# Mutating a minibinder against a Corynebacterium ArsR family transcriptional regulator

Target sequence: MTLCTLKRGWIPMLSRPINCYAKHSATVKVIAAIANPVRWTILHTLFIAGPQQQKRLACYLQVTESVLSRHVKILREAHLVQISIAPAGRAVSVSPNAGSIILAALPLIPSANTRLETQPRPREPWT

Starting binder: SGFLGPAAFLALSPKEQTRYQLRYIRREGLMTEEEIREEYRSLMRYIRRVERKLRENPDYEKLRESLEEARRRAAHYGALLAVIEEERAAQ

Here is the predicted structure of the unmutated complex.
């Protein structure tokens, strides 16, 4: 009897209230935030090296401060980093509230010692 | 010596974590020793100023949050400097 095996809690996906997805939103936001090579590198750098001024981090990553700020905003909205403005401008650090999330996510980040940035990039004709 | 995964890094003692961090910072060229010192000095000046303001107005919650964050950053750079001084003493 197929009806006897259906539970009251089994609702077809098309009929589920939109708000039932809200409890997964934070997890999905974390996954989306780390699914980017630049944002992975930001998070790995901050996790190991500790807090960094945004200007210094932008210089290290060879991006503009505007581009860095956009990536940092995505990480902050996922609660992975925080921004401090005093005393010497904007600094970025791993959020103190992100500990269990970071520990769960960071094993997915490739090791910096085998990082692709140290491998020769494709040779351009003039080199 | 290679670099550690996150769980192995967090299993190190605080001092060993600081030594690993300093090695990483040097290898990547993220900060010079003078930049580390200046960051620490700047944070300590800020902390002293904010502590005085909070004694005068204890209900300034946003300033208290800023102070806690500055203390964590200062502890980080202070630990790096302590390792640097230990290295000099051993040489």
């Amino acid at each position: 009897m197929t009806l006897c095996t259906l539970k009251r809690g089994w609702i077809p996906m098309l009929s589920r209230p939109i708000n039932c997805y809200a409890k997964h939103s934070a997890t999905v936001k974390v996954i989306a935030a780390i699914a980017n090579p630049v944002r992975w590198t930001i998070l790995h750098t901050l996790f190991i090296a500790g807090p960094q001024q945004q200007k210094r981090l932008a210089c290290y990553l060879q991006v503009t401060e505007s581009v860095l700020s956009r990536h940092v905003k995505i990480l902050r909205e996922a609660h992975l980093v925080q921004i401090s403005i005093a005393p010497a401008g904007r600094a970025v650090s791993v959020s103190p509230n992100a500990g269990s999330i970071i520990l769960a996510a960071l094993p997915l980040i490739p090791s910096a010692n085998t990082r692709l940035e140290t491998q020769p990039r494709p040779r351009e004709p003039w080199t | 010596s290679g670099f550690l995964g996150p769980a192995a890094f967090l299993a190190l003692s605080p001092k060993e974590q600081t030594r690993y961090q300093l090695r990483y910072i040097r290898r990547e060229g993220l900060m010079t020793e003078e930049e580390i010192r200046e960051e620490y000095r700047s944070l300590m000046r800020y902390i002293r100023r904010v502590e005085r303001k909070l004694r005068e107005n204890p209900d300034y919650e946003k300033l208290r949050e800023s102070l806690e964050e500055a203390r964590r950053r200062a502890a980080h750079y202070g630990a790096l400097l302590a390792v640097i001084e230990e290295e000099r003493a051993a040489q």

Nothing here is measured in a lab: the structures are predicted, and each effect is judged by a computed interface score.

## 1. E69Y

E69, in the binder's helix 4, hydrogen-bonds to S84 on a target strand. With tyrosine there, the mutant is predicted to bind far more weakly. The ring lies against the target's Q82 and S84 without that bond, and the binder shifts, losing contacts with target A86 and P87. The site probably lacks room for a ring.

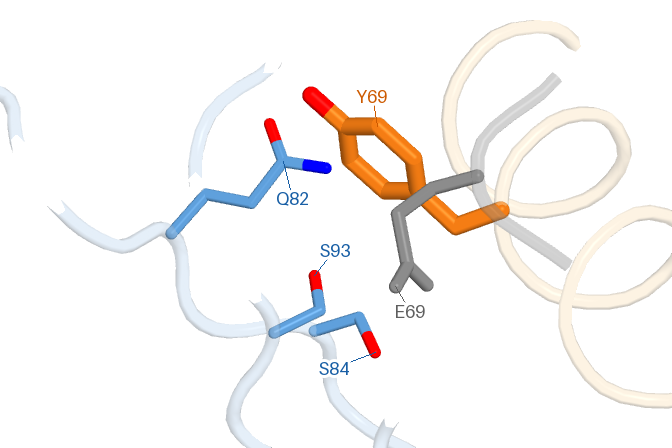
E69Y beside target Q82 and S84, with the old side chain gray, the new one orange and target residues blue. Throughout, dashed lines are the polar contacts of just the one model drawn; the text goes by what most predictions agree on, which may be fewer bonds.

## 2. Y24E

The binder's Y24, in helix 2, rests on the target's helical H44, I48 and A49. Glutamate is far inferior by the score, and no reliable complex emerges. Trading a ring for a charge likely leaves this largely nonpolar patch poorly covered.

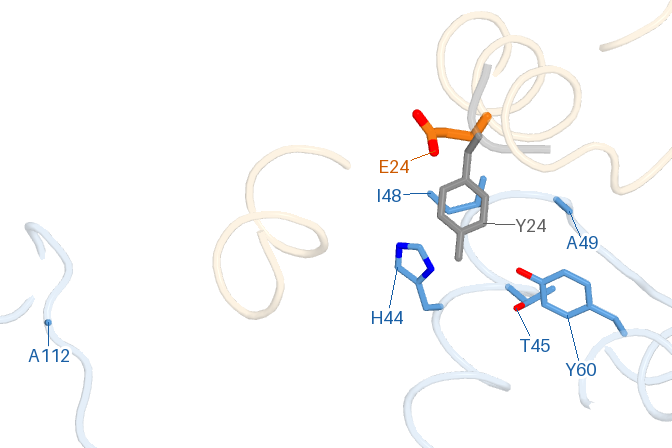
Y24E with target H44, T45, I48 and A49.

## 3. M31L/Y46A

Binder loop residue M31 touches target R56, while Y46 in helix 3 covers target A86 and P87. Predicted binding is much weaker. L31 still meets R56, but A46 only grazes the target loop, and the binder's L43, E69 and R73 lose contacts nearby. The missing ring is a plausible cause, though neither mutation is tested alone.

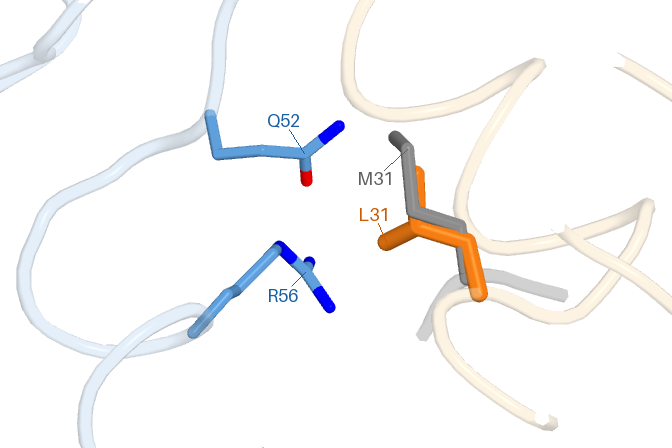
M31L with target Q52 and R56.

## 4. E69D

This mutation shortens the binder acid that bonds to target S84 by one carbon. The mutant is predicted to bind more tightly and becomes the incumbent. D69 keeps the hydrogen bond, so the contacts do not explain the gain; a shorter side chain may give up less freedom in forming it.

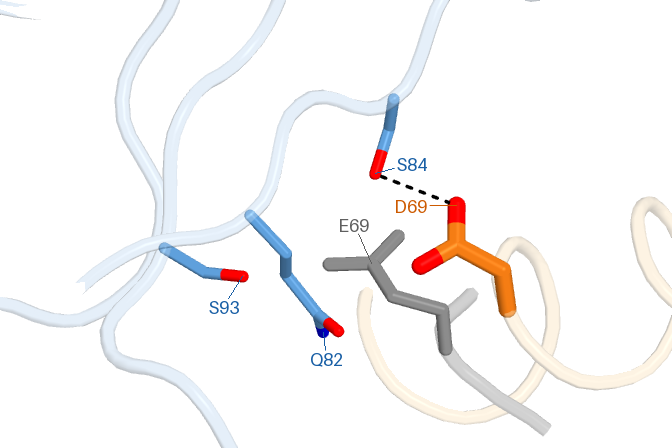
E69D with target Q82 and S84.

## 5. Y46F

The binder's Y46, lying over target A86 and P87, loses its hydroxyl. The score is essentially unchanged, and the incumbent stays. F46 covers both residues, suggesting that the ring does the work.

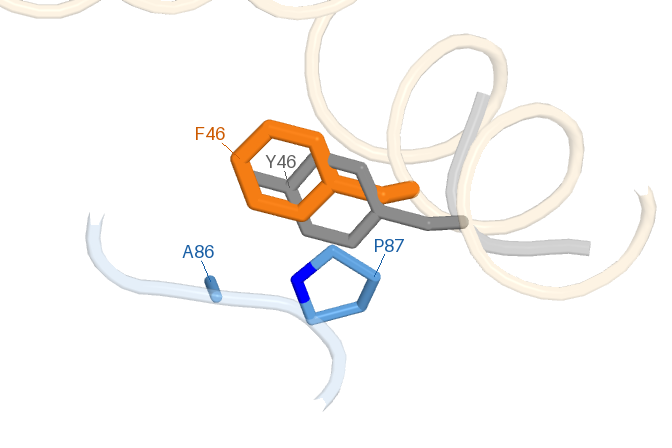
Y46F with target A86 and P87.

## 6. E28A/M31R

E28, in binder helix 2, packs against and hydrogen-bonds to target Y60; binder M31 touches target R56. The pair of mutations is far inferior by the score. A28 loses the bond, R31 turns to target Q52 and Q53, and the binder moves, dropping contacts with target F47, A49 and P87. The lost bond, charge repulsion from R56, or both could be responsible.

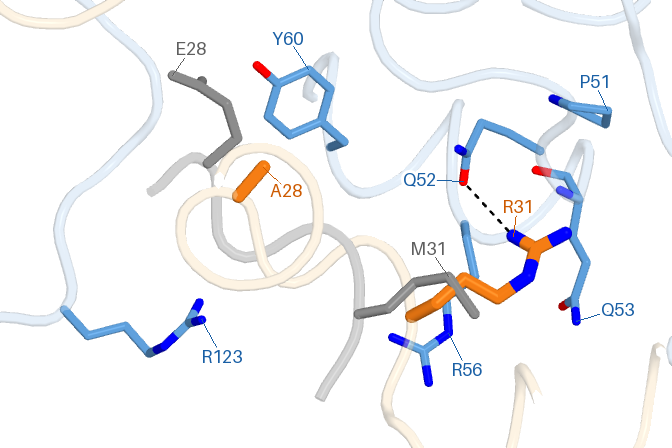
E28A/M31R with target Q52, Q53, R56 and Y60.

## 7. I25V

The binder's I25, in helix 2, sits against target A49. Valine is predicted to bind about as well and is not carried forward. It still reaches A49, so the extra carbon appears dispensable.

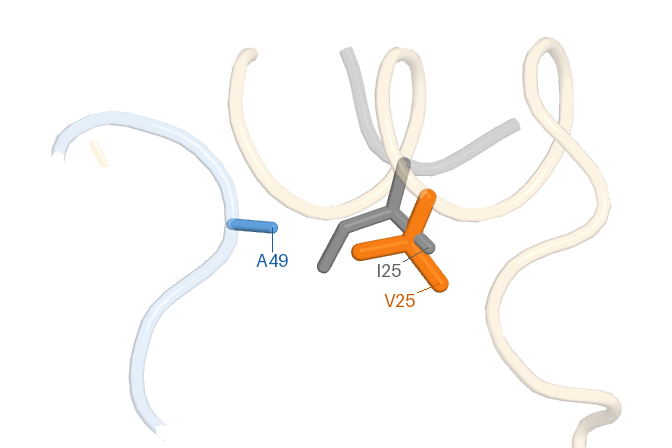
I25V with target A49.

## 8. L30M/Y77H

Binder loop residue L30 contacts target T45 and Y60, and Y77 in helix 4 bonds to the backbone of target P51. This mutant is predicted to bind more weakly. M30 adds contacts with target A49 and Q52, while H77 hardly reaches P51. The broken bond may outweigh the added packing, but the two effects cannot be separated.

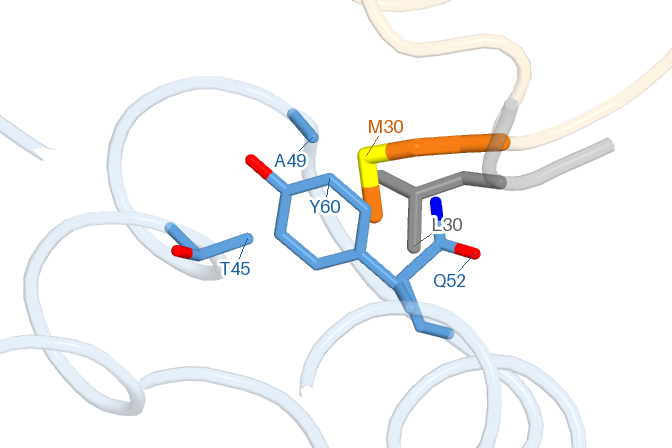
L30M with target T45, A49, Q52 and Y60.

## 9. H76F

In binder helix 4, H76 bonds to the backbone of target A49 and leans on P51. Phenylalanine is predicted to bind far more weakly, with no dependable placement on the target. Its ring cannot donate a hydrogen bond, which probably leaves the A49 carbonyl without a partner.

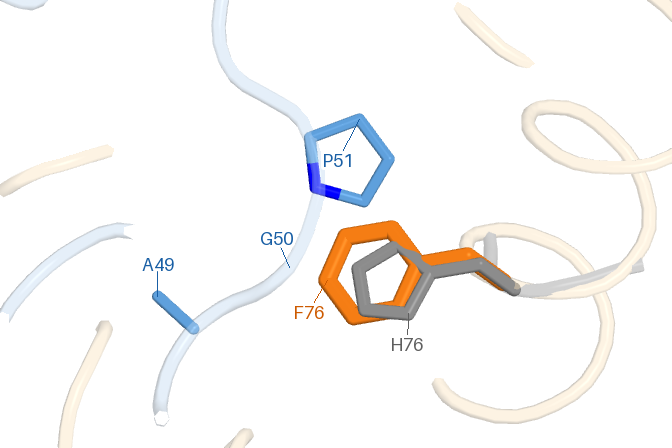
H76F modelled on the incumbent's pose, with target A49, G50 and P51.

## 10. Q21E/D69N

Q21, in binder helix 2, touches target I48 and bonds to its backbone; binder D69 bonds to target S84. By the score the mutant is greatly inferior, and its pose is uncertain. Charged glutamate cannot donate to a carbonyl as glutamine does, while asparagine accepts hydrogen bonds less strongly than aspartate. Either swap could matter.

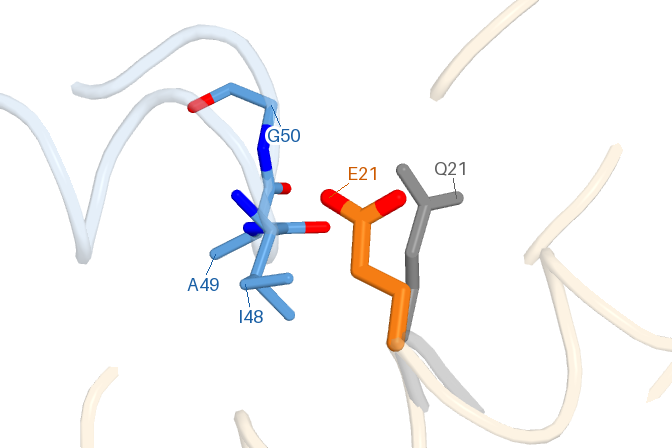
Q21E modelled on the incumbent's pose, with target I48, A49 and G50.

## 11. R73V

The binder's R73, in helix 4, spans target P51 and S84 and bonds to the backbone of A86. Predicted binding becomes far weaker, and no convincing complex forms. Valine is probably too short and nonpolar for this gap, and it suits a helix less well.

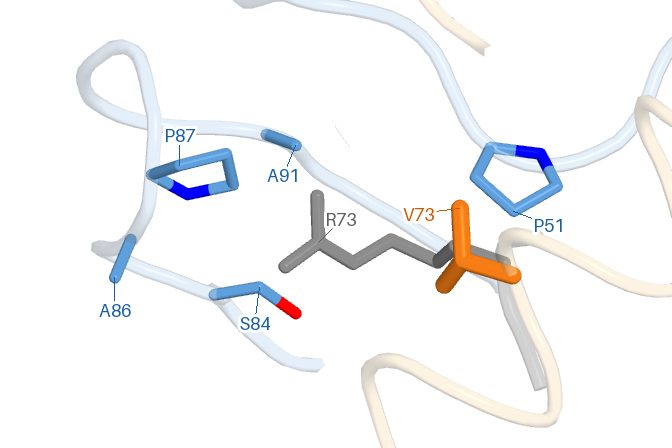
R73V modelled on the incumbent's pose, with target P51, S84 and A86.

## 12. L30I/R73E

Binder L30 touches target T45 and Y60, while binder R73 bridges target P51, S84 and A86. Together, the mutations are far inferior by the score. I30 keeps only Y60; E73 retains P51 and bonds to S84 instead of A86. Poorer packing at 30 and a new acid near the binder's D69 may both contribute.

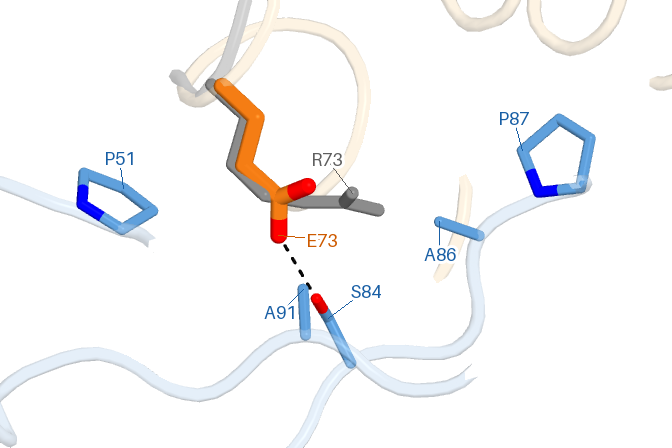
R73E with target P51, S84 and A86.

## 13. D69P

Proline replaces the binder aspartate that bonds to target S84. The mutant is predicted to bind more weakly. P69 only brushes S84, has no polar side chain to bond with, and may strain helix 4.

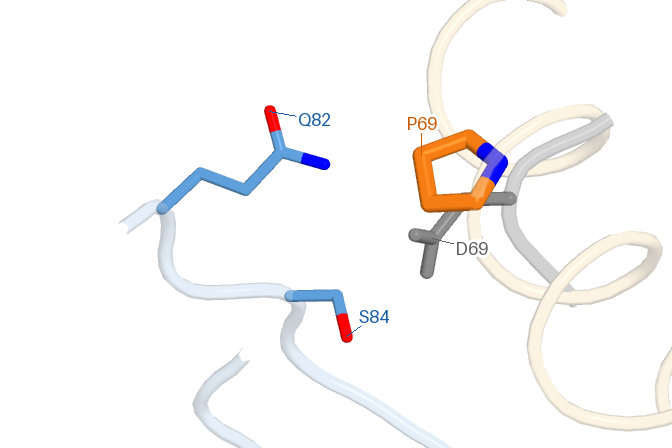
D69P with target Q82 and S84.

## 14. F3Q/A7M

The binder's F3, in its opening loop, skims target H44, and A7 in helix 1 skims target L103. The mutant is level by the score, so the incumbent stands. Q3 makes no lasting contact, while M7 settles on L103. These positions look peripheral, unless their effects cancel.

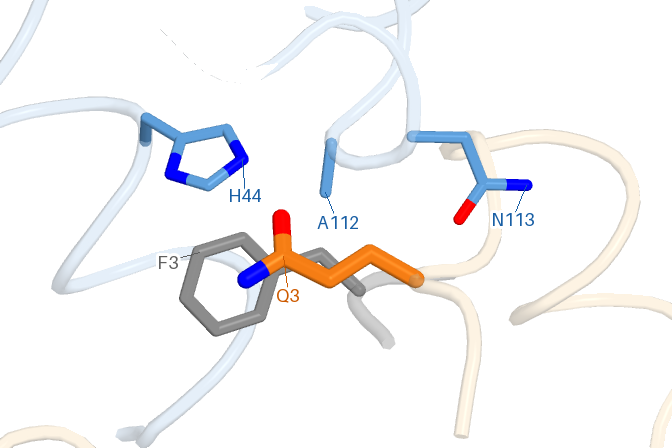
F3Q with target H44, A112 and N113.

## 15. L30E

Binder L30, nestled against target T45 and Y60, becomes an acid. Much weaker binding is predicted, without a trustworthy pose. Although target R56 is nearby, the site seems to need hydrophobic packing more than an opposite charge.

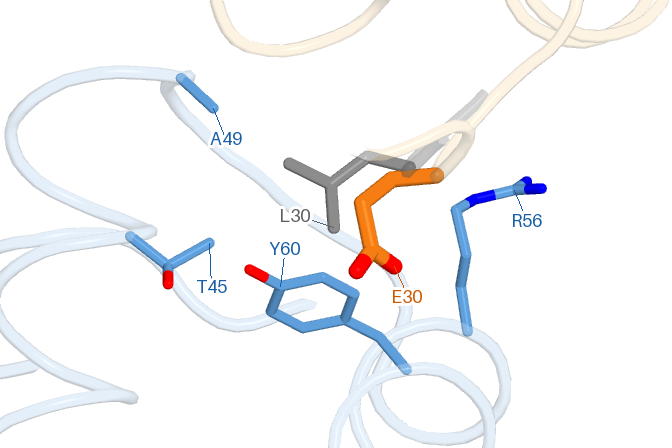
L30E modelled on the incumbent's pose, with target T45, R56 and Y60.

## 16. Y24F/E33D

In the incumbent, Y24 covers target H44, T45, I48 and A49, while E33 in helix 3 has no consistent target contact. This mutant is superior by the score and becomes the incumbent. F24 keeps all but H44, and D33 stays off the interface. Shedding a hydroxyl may suit the nonpolar patch, though an indirect effect of D33 cannot be excluded.

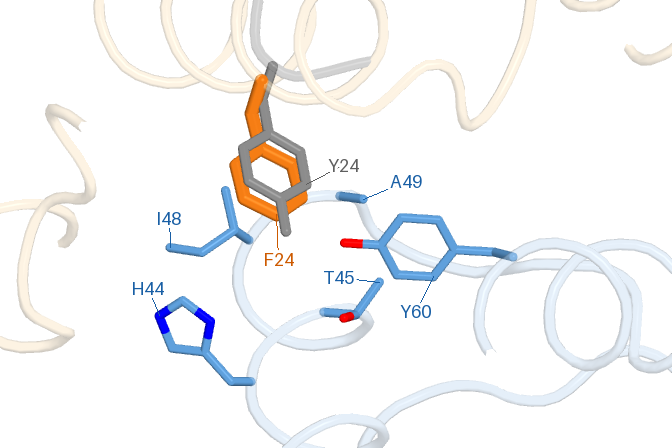
Y24F with target H44, T45, I48 and A49.

## 17. L30I/E39Q

Binder L30 now touches target Q52 and Y60, and E39 in helix 3 packs against and bonds to target Q53. The mutant is inferior by the score. I30 exchanges Q52 for target R56, and Q39 all but loses Q53. The missing bond or isoleucine's different branching could account for the decline.

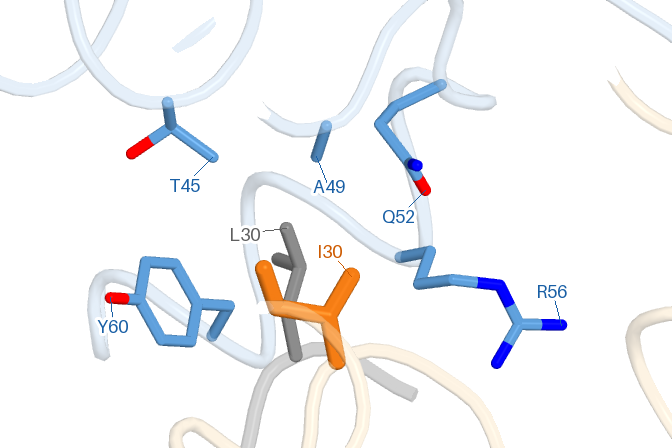
L30I with target Q52, R56 and Y60.

## 18. S42F

S42, in binder helix 3, makes only glancing contact with target P87. With phenylalanine, the mutant is predicted to bind far more weakly. The ring reaches target A88 and no established contact disappears, so the contacts leave the drop unexplained. Crowding against the target loop is one possibility.

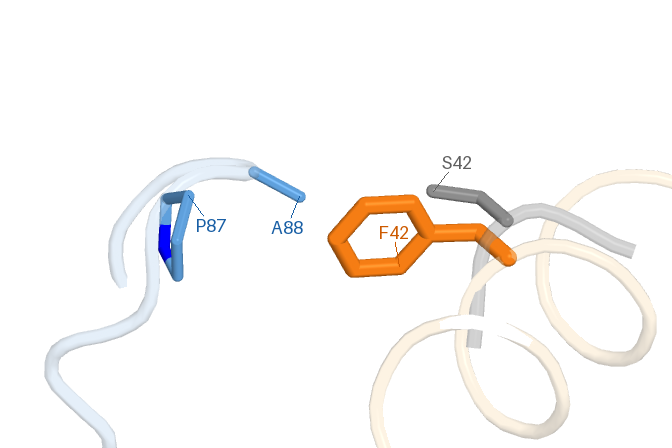
S42F with target P87 and A88.

## 19. F3M/R73H

Binder F3 has no persistent contact in the incumbent, while R73 touches target P51 and S84 and bonds to A86. Predicted binding is about the same, and neither mutation is kept. H73 holds only P51, and other contacts with target A86 and P87 fade. In exchange, M3 meets target H44 and binder Y77 bonds to target Q52. The A86 bond thus seems dispensable here, perhaps because these gains compensate.

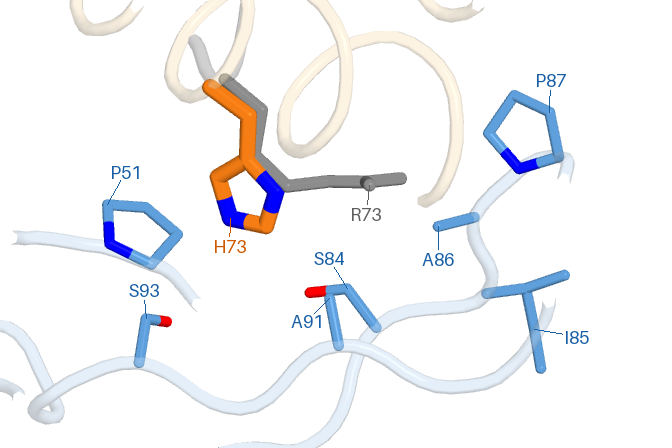
R73H with target P51, S84 and A86.

## What the predictions favor

The best design carries Y24F/E33D/E69D. Its modelled interface is confident, and it is predicted to bind more tightly than the starting binder.

Final binder: SGFLGPAAFLALSPKEQTRYQLRFIRREGLMTDEEIREEYRSLMRYIRRVERKLRENPDYEKLRESLEDARRRAAHYGALLAVIEEERAAQ

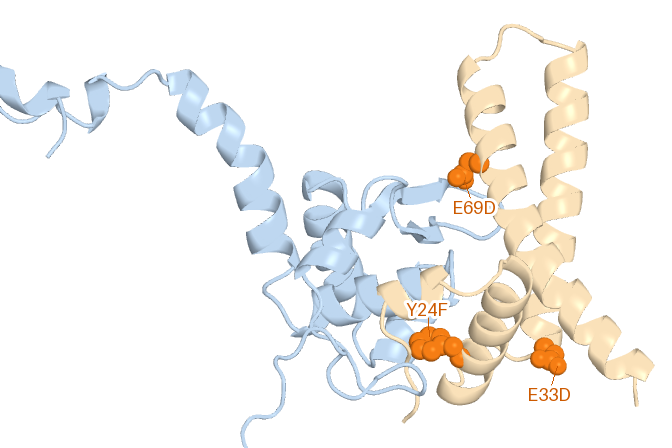
The final complex, with the target pale blue, the binder pale orange and side chains that differ from the start as orange spheres.

The predictions favor hydrophobic cover for the target's T45–A49 stretch: an aromatic ring at binder position 24, with phenylalanine in the best design, and isoleucine or valine at 25. Leucine at 30 suits target Y60, and either tyrosine or phenylalanine at 46 suits the target's A86–P87 loop. The binder's P6, F9, L10 and Y20, never varied, add packing around target F47, I48 and L103.

Around that packing, the predictions favor precisely placed hydrogen bonds. Binder Q21, H76 and Y77 engage the target backbone at I48, A49 and P51, while binder E28 and E39 engage target Y60 and Q53. Of these, only H76 is tested alone. Target S84 is best served by a short acid at binder 69. Arginine suits position 73, where histidine is also tolerated alongside F3M.

The changes to avoid in the binder are acids at 24 or 30, bulky rings at 42 or 69, proline at 69, valine at 73, and a ring that cannot donate a hydrogen bond at 76.